# Side-chain substitutions in a minibinder against acylphosphatase

The target is an acylphosphatase from Thermotogae, an enzyme that hydrolyzes acyl phosphates. Its site for the binder combines a helical stretch bearing exposed hydrophobic side chains with nearby loops and several basic residues.

Target sequence: MRTVEIIIQGRVQKVGMRNFIRRLATRHGITGYVENLDDGSVRVVAQGSKAQLNAFLAKIEKGSISIKLSGGNIKRVTERPSMEHGFMDFEKR

Starting minibinder, 68 residues: DETESDFSKPLTPEEIAIIARRILALIADTRAAGSSPDNRATLAYLQRIYALLKADPEALRKEMHASQ

This is the structural model for those sequences.
């Protein structure tokens, strides 16, 4: 198990991104949380196996048709290790 | 295409036009990406929701809202 912090930049707030991330996390067995940041980006803290996190990240980068139809656009996805642990579910904050 | 669309509310005529342009752009992108089985399925889906937007924008709105 490992935890990563993912920062998603672009037109990513108010387009359904947090709900998309929460549902995707549940499908891939990811625990942690997603939140909007004041600079307009979205932070995801994701805990899971290496395989779960790789699949999760790939789906985030691919995005969803629903987000794109809402006007969403991912410009950059960056990831770094996180020392946060012990998440029991995935929370939309 | 610079404005967000809120599928929790009925769509205005302006929003319908914006969403139509977004679907057409996605169709073009999917065609440019090649003819893989996944791309063919995506294209079929996009063509269906474009037709749905034209015939019944409220039905499309409800479908998009449920998917978010």
């Amino acid at each position: 198990m490992r935890t990563v912090e993912i920062i998603i930049q672009g037109r990513v707030q108010k387009v359904g991104m947090r709900n998309f991330i929460r549902r995707l996390a549940t499908r891939h067995g990811i625990t942690g949380y997603v939140e909007n940041l004041d600079d307009g980006s979205v932070r995801v803290v994701a805990q899971g196996s290496k395989a779960q996190l790789n699949a999760f990240l790939a789906k985030i980068e691919k995005g969803s048709i629903s987000i794109k139809l809402s006007g969403g656009n991912i410009k950059r996805v960056t990831e770094r290790p996180s020392m946060e642990h012990g998440f029991m579910d995935f929370e939309k904050r | 295409d610079e404005t967000e669309s809120d599928f929790s509310k009925p769509l205005t005529p302006e929003e319908i036009a914006i969403i139509a342009r977004r679907i057409l752009a996605l169709i073009a992108d999917t065609r440019a990406a090649g003819s893989s089985p996944d791309n063919r399925a995506t294209l079929a889906y996009l063509q269906r929701i474009y037709a749905l937007l034209k015939a019944d924008p409220e039905a499309l709105r409800k479908e998009m809202h449920a998917s978010q």

At the start, binder Phe7, Arg22, Ile23 and Met64 surround target Leu69, while binder Tyr45 and Leu46 cover target Ile65. The binder's N-terminal loop runs along target Ser70, and its C-terminus hydrogen-bonds to target Arg23, Ser66 and Ser70.

Every gain, loss and neutral result described here, like every structure, is computed rather than measured. Each design is built from and compared with the baseline, the best design so far. Residues belong to the binder unless marked as the target's.

## Arg22Met and Thr42Ile

The calculation strongly disfavors Arg22Met with Thr42Ile. In the baseline, Arg22 in helix 1 lies against target Leu69 and hydrogen-bonds to its backbone, while Thr42 in helix 2 only grazes target Ile65. The variant cannot be placed reliably on the target. Methionine's inability to donate that bond is a plausible cause, although this design does not separate the two substitutions.

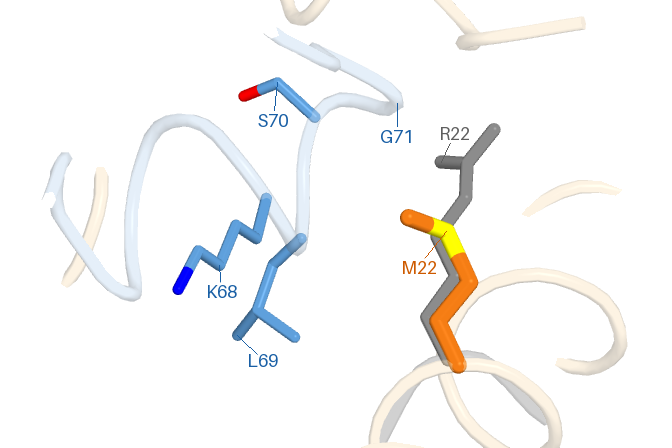
Arg22Met, overlaid on the baseline pose, with the old side chain gray, the new one orange and target Lys68, Leu69, Ser70 and Gly71 blue. In every panel, a dashed line is a polar contact in that particular model; the text goes by what most predictions agree on, which may be fewer bonds.

## Ala17Glu

Ala17Glu is neutral in the calculation. Neither side chain at this helix 1 position makes lasting contact with the target. Elsewhere, the backbone bond between Ser5 and target Ser70 disappears without evident cost. Alanine stays.

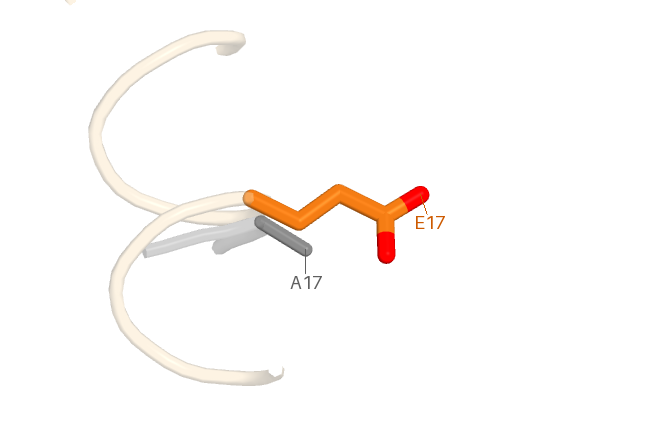
Ala17Glu, with no target residue near enough to be shown.

## Glu2Asn and Ser5Ile

Glu2Asn with Ser5Ile is favored and becomes the baseline. Both lie in the N-terminal loop. Glu2 hardly reaches target Arg11, whereas Asn2 rests against it and forms a hydrogen bond. Ile5 retains serine's backbone pairing and packing with target Ser70 and adds another hydrogen bond from its own backbone. A β-branched side chain may steady the loop in an extended shape, but either substitution could account for the gain.

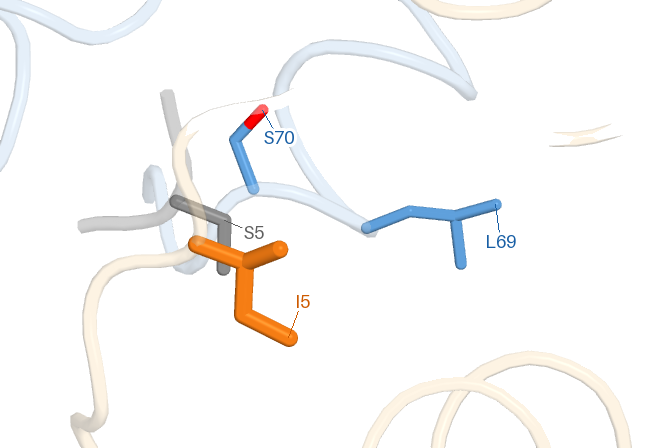
Ser5Ile beside target Leu69 and Ser70.

## Arg22Leu

Arg22Leu alone is strongly disfavored, and no dependable binding arrangement emerges. Leucine could offer target Leu69 a nonpolar surface, but its side chain cannot hydrogen-bond to that residue's backbone. Together with the methionine design, this suggests that arginine's polar tip helps locate the binder.

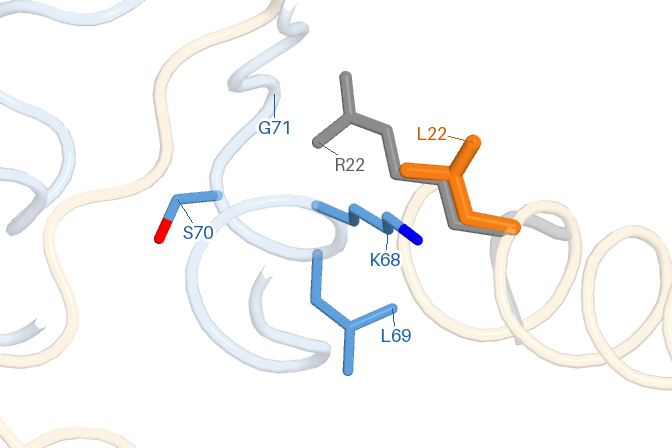
Arg22Leu, superimposed on the baseline pose, near target Lys68, Leu69, Ser70 and Gly71.

## Leu46Val

The calculation is indifferent to Leu46Val. The shorter side chain in helix 2 still meets target Ile65, while Leu26 shifts its contact from target Lys68 to target Leu69. Either aliphatic residue appears adequate here, and the baseline keeps leucine.

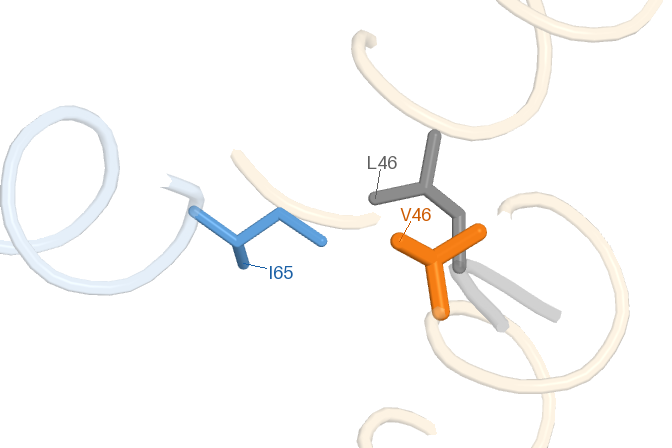
Leu46Val next to target Ile65.

## Ile19Leu and Leu26Asp

Combining Ile19Leu and Leu26Asp in helix 1 is disfavored. Leu19 sits more fully against target Leu69 than isoleucine does, and Asp26 replaces leucine's packing against target Lys68 with a salt bridge. Meanwhile, Ile5 loses its packing with target Ser70, as does Gln68 with target Ser66. The salt bridge may not repay the lost nonpolar contact and the cost of desolvating a carboxylate, though neither substitution is tested alone.

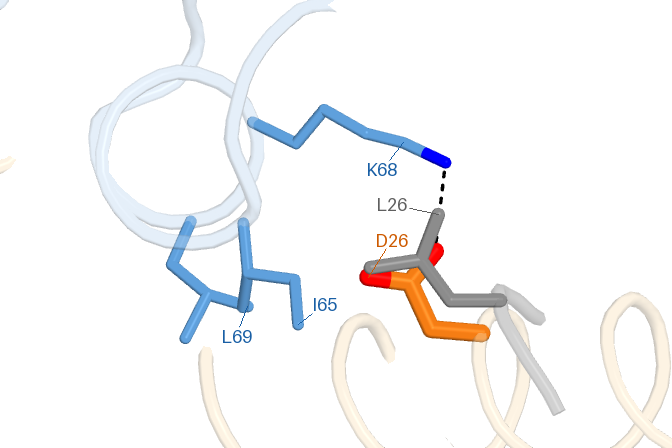
Leu26Asp with target Ile65, Lys68 and Leu69.

## Ile23Val and Tyr45Glu

The calculation favors Ile23Val with Tyr45Glu, and both are carried forward. Val23 in helix 1 preserves the contact with target Leu69. Glu45 in helix 2 preserves that with target Ile65, presumably through its methylene groups.

The new interactions arise elsewhere: Asp38 forms a salt bridge with target Lys62, Ile49 reaches target Ile65, and Ser67 hydrogen-bonds to target Ser66. The smaller side chains may let helix 2 settle closer, and added negative charge may suit this basic site, but the credit belongs to the pair.

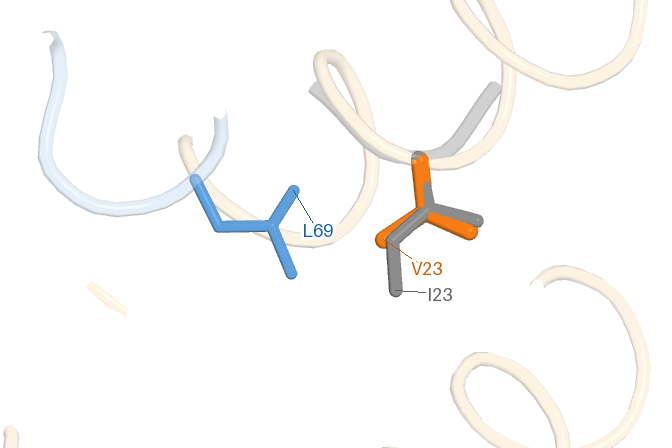
Ile23Val beside target Leu69.

## Thr3Val and Ser67Gln

Thr3Val with Ser67Gln is neither favored nor disfavored, so the baseline stands. Loop position 3 only skims target Ser70 and Gly71 with either side chain. In helix 3, Gln67 exchanges serine's hydrogen bond to target Ser66 for packing. Its bond to target Arg23 survives, as is reasonable for one made through the binder's backbone.

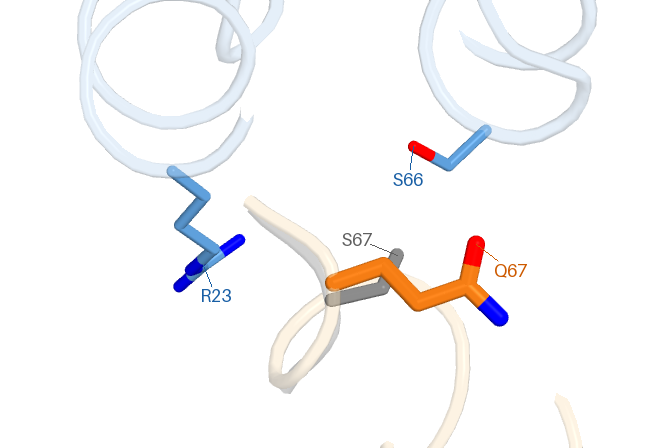
Ser67Gln near target Arg23 and Ser66.

## Phe7Asn and Leu26Glu

The design carrying Phe7Asn and Leu26Glu is heavily disfavored. The ring of Phe7, in the N-terminal loop, covers target Leu69 and Ser70, whereas asparagine offers only a hydrogen bond to the serine. Glu26 scarcely engages target Lys68, despite their opposite charges. The binder shifts, breaking the salt bridge between Asp38 and target Lys62 and moving Ile49 and Met64 onto target Leu69. Removing both hydrophobic side chains probably unseats it, although their separate shares are unknown.

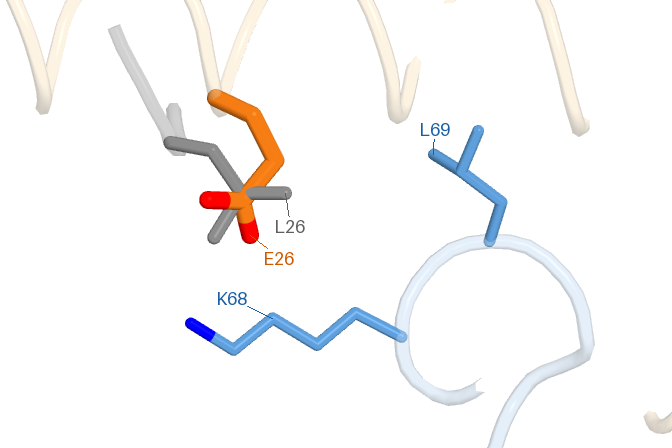
Leu26Glu alongside target Lys68 and Leu69.

## Met64Glu

Met64Glu makes no appreciable difference to the calculation and is not retained. In helix 3, methionine's packing against target Ser66 gives way to a hydrogen bond from glutamate. However, Ser67 loses its bond to the same serine, and Gln68 loses its bond to the backbone of target Val15, so gains and losses may cancel.

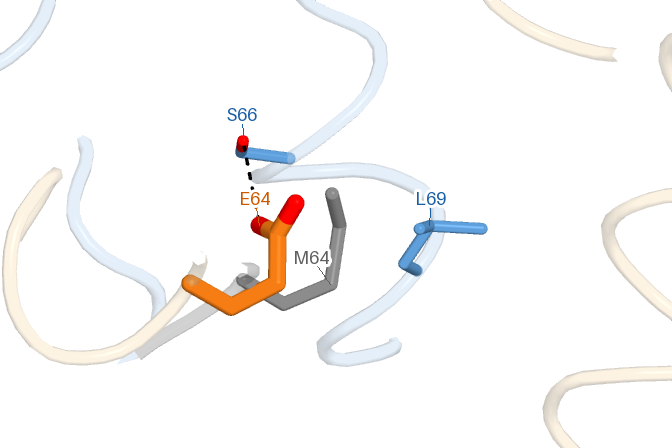
Met64Glu with target Ser66 and Leu69.

## Glu4Ile

Glu4Ile is favored by the calculation and joins the baseline. Glutamate at this loop position forms a salt bridge with target Arg11, while isoleucine lies against target Val15. Asn2 regains its hydrogen bond to target Arg11, and Ile5 its additional backbone bond to target Ser70, both of which are absent in the preceding baseline. A hydrophobic contact seems to hold this loop better than the ion pair, perhaps also by freeing the arginine for Asn2.

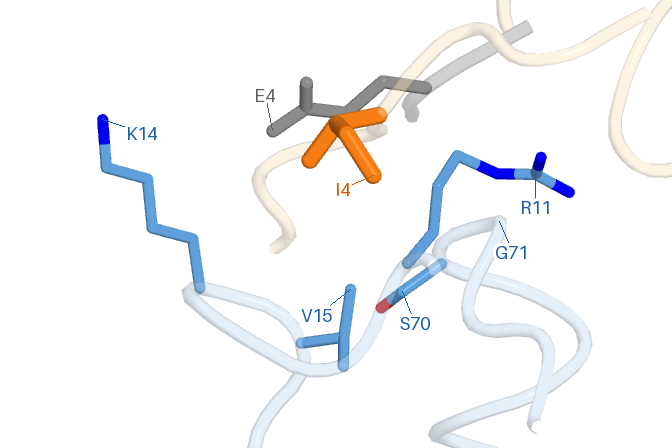
Glu4Ile among target Arg11, Lys14, Val15, Ser70 and Gly71.

## Glu45Trp

The calculation disfavors Glu45Trp. Tryptophan reaches target Leu69 as well as target Ile65, and several other binder residues gain nonpolar contacts. Yet Phe7 loses touch with target Leu69, Ile5 loses its additional bond to target Ser70, and Ser67 its bond to target Ser66. The bulky indole may win its contact by disturbing more useful ones.

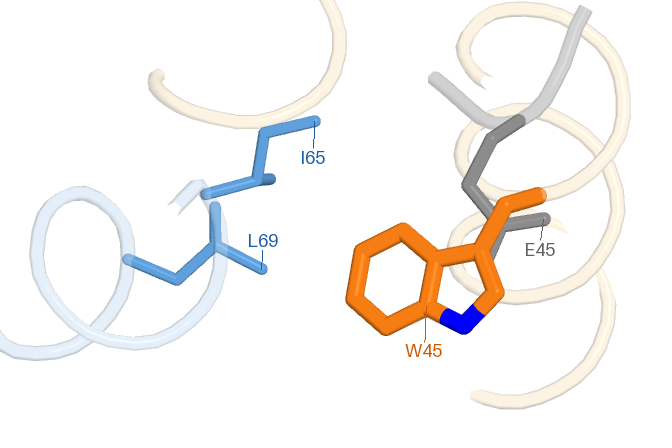
Glu45Trp next to target Ile65 and Leu69.

## Asn2Gln and Ile5Tyr

Asn2Gln with Ile5Tyr is strongly disfavored. Glutamine, one methylene longer, still touches target Arg11 but forms no hydrogen bond to it. Tyr5 keeps the backbone pairing with target Ser70 while losing the packing and the additional bond. The loop appears sensitive to side-chain length or shape at one or both positions.

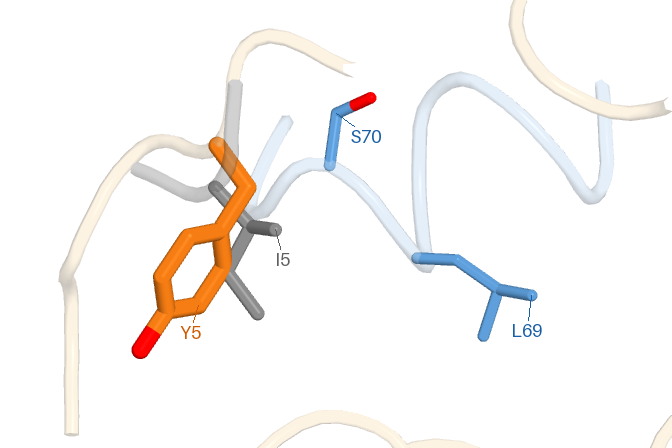
Ile5Tyr near target Leu69 and Ser70.

## Leu46Arg and Gln68Tyr

Together, Leu46Arg and Gln68Tyr are disfavored. Arg46 largely gives up leucine's contact with target Ile65 and brings a positive charge near target Lys68. At the C-terminus, Gln68 hydrogen-bonds to target Ser70 and to the backbones of target Val15 and Ser66. Tyrosine loses this network, although it still touches target Gly16 and its backbone bonds to target Arg23. The contacts of Val23 with target Leu69 and Glu45 with target Ile65 also vanish. Either the thinner hydrophobic cover or the missing amide could explain the result.

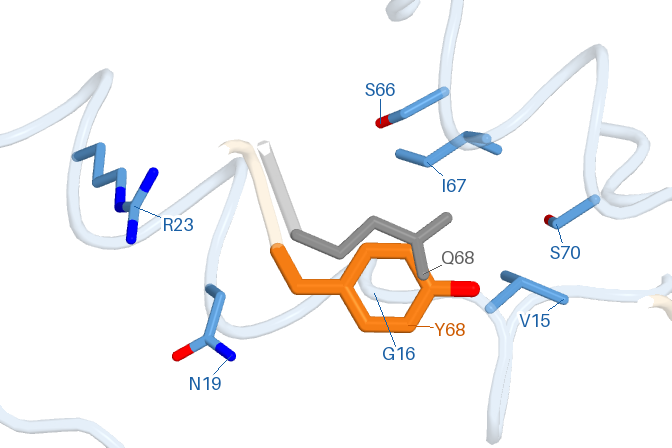
Gln68Tyr amid target residues including Val15, Gly16, Arg23, Ser66 and Ser70.

## Leu26Tyr

Leu26Tyr comes out level with the baseline, which keeps leucine. Tyrosine maintains the contact with target Lys68 and extends to target Ile65, without evident benefit. Since both designs with an acid here are disfavored, this position may prefer a nonpolar surface along the lysine's chain, although each of those carries a second substitution.

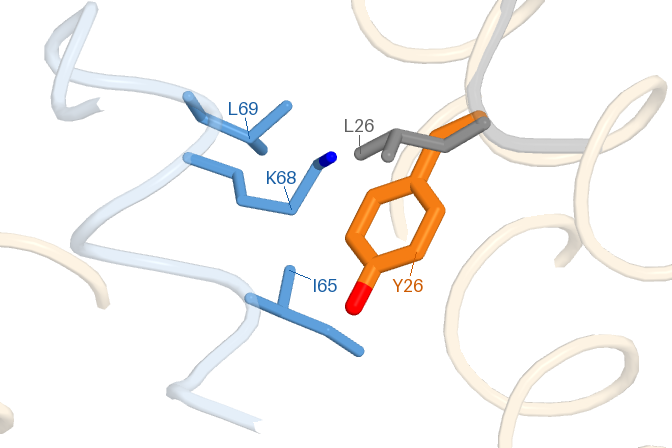
Leu26Tyr beside target Ile65, Lys68 and Leu69.

## Asn2Asp and Ile5His

The calculation disfavors Asn2Asp with Ile5His by a wide margin. Aspartate might be expected to pair with target Arg11, but it makes no persistent contact where asparagine both packs and hydrogen-bonds. His5, like tyrosine, retains only the backbone pairing with target Ser70. Rings may fit this position poorly, but their effect cannot be separated from the changes at position 2.

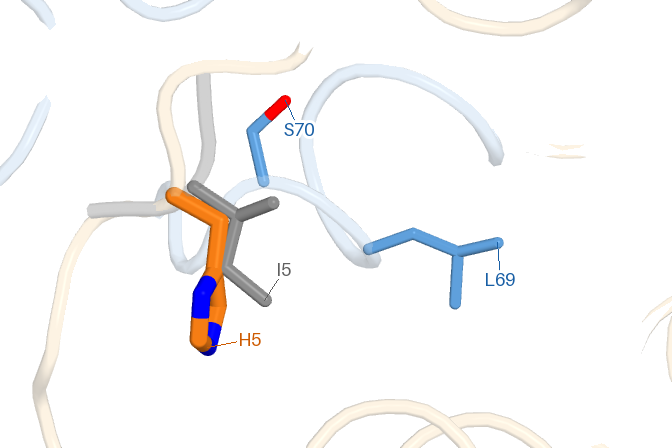
Ile5His with target Leu69 and Ser70.

## What the target asks of a binder

The best design overall carries Glu2Asn, Glu4Ile, Ser5Ile, Ile23Val and Tyr45Glu. It is strongly favored over the start, and its interface is predicted with confidence.

Final sequence: DNTIIDFSKPLTPEEIAIIARRVLALIADTRAAGSSPDNRATLAELQRIYALLKADPEALRKEMHASQ

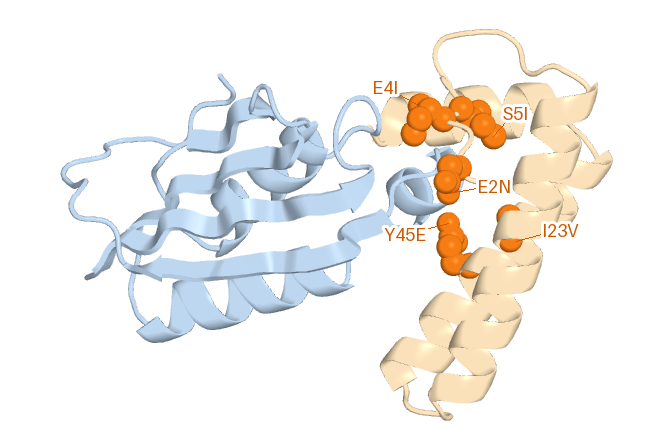
The final complex, with the target pale blue, the binder pale orange and side chains that differ from the start as orange spheres.

The predictions favor a closely fitted hydrophobic cover over the target's helical patch: Phe7 and Val23 on target Leu69, and Leu46, Ile49 and the Glu45 side chain on target Ile65. Valine also serves at position 46, and either leucine or tyrosine at position 26 beside target Lys68. Arg22, bonded to the backbone of target Leu69, is the clearest single requirement.

Around this core, the preferred N-terminal loop has Asn2 at target Arg11, Ile4 on target Val15 and Ile5 along target Ser70. Gln68 supplies a hydrogen-bond network at the other end, and Asp38, which is never varied, pairs with target Lys62. Positions 3, 17, 64 and 67 tolerate the substitutions tried.

The predictions argue against a nonpolar replacement for Arg22 and against tryptophan at position 45. On the less direct evidence of paired substitutions, they also discourage glutamine or aspartate at 2, rings at 5, asparagine at 7, acids at 26, arginine at 46 and tyrosine at 68. Although the site is basic, a well-placed nonpolar contact can be worth more to predicted binding than a salt bridge.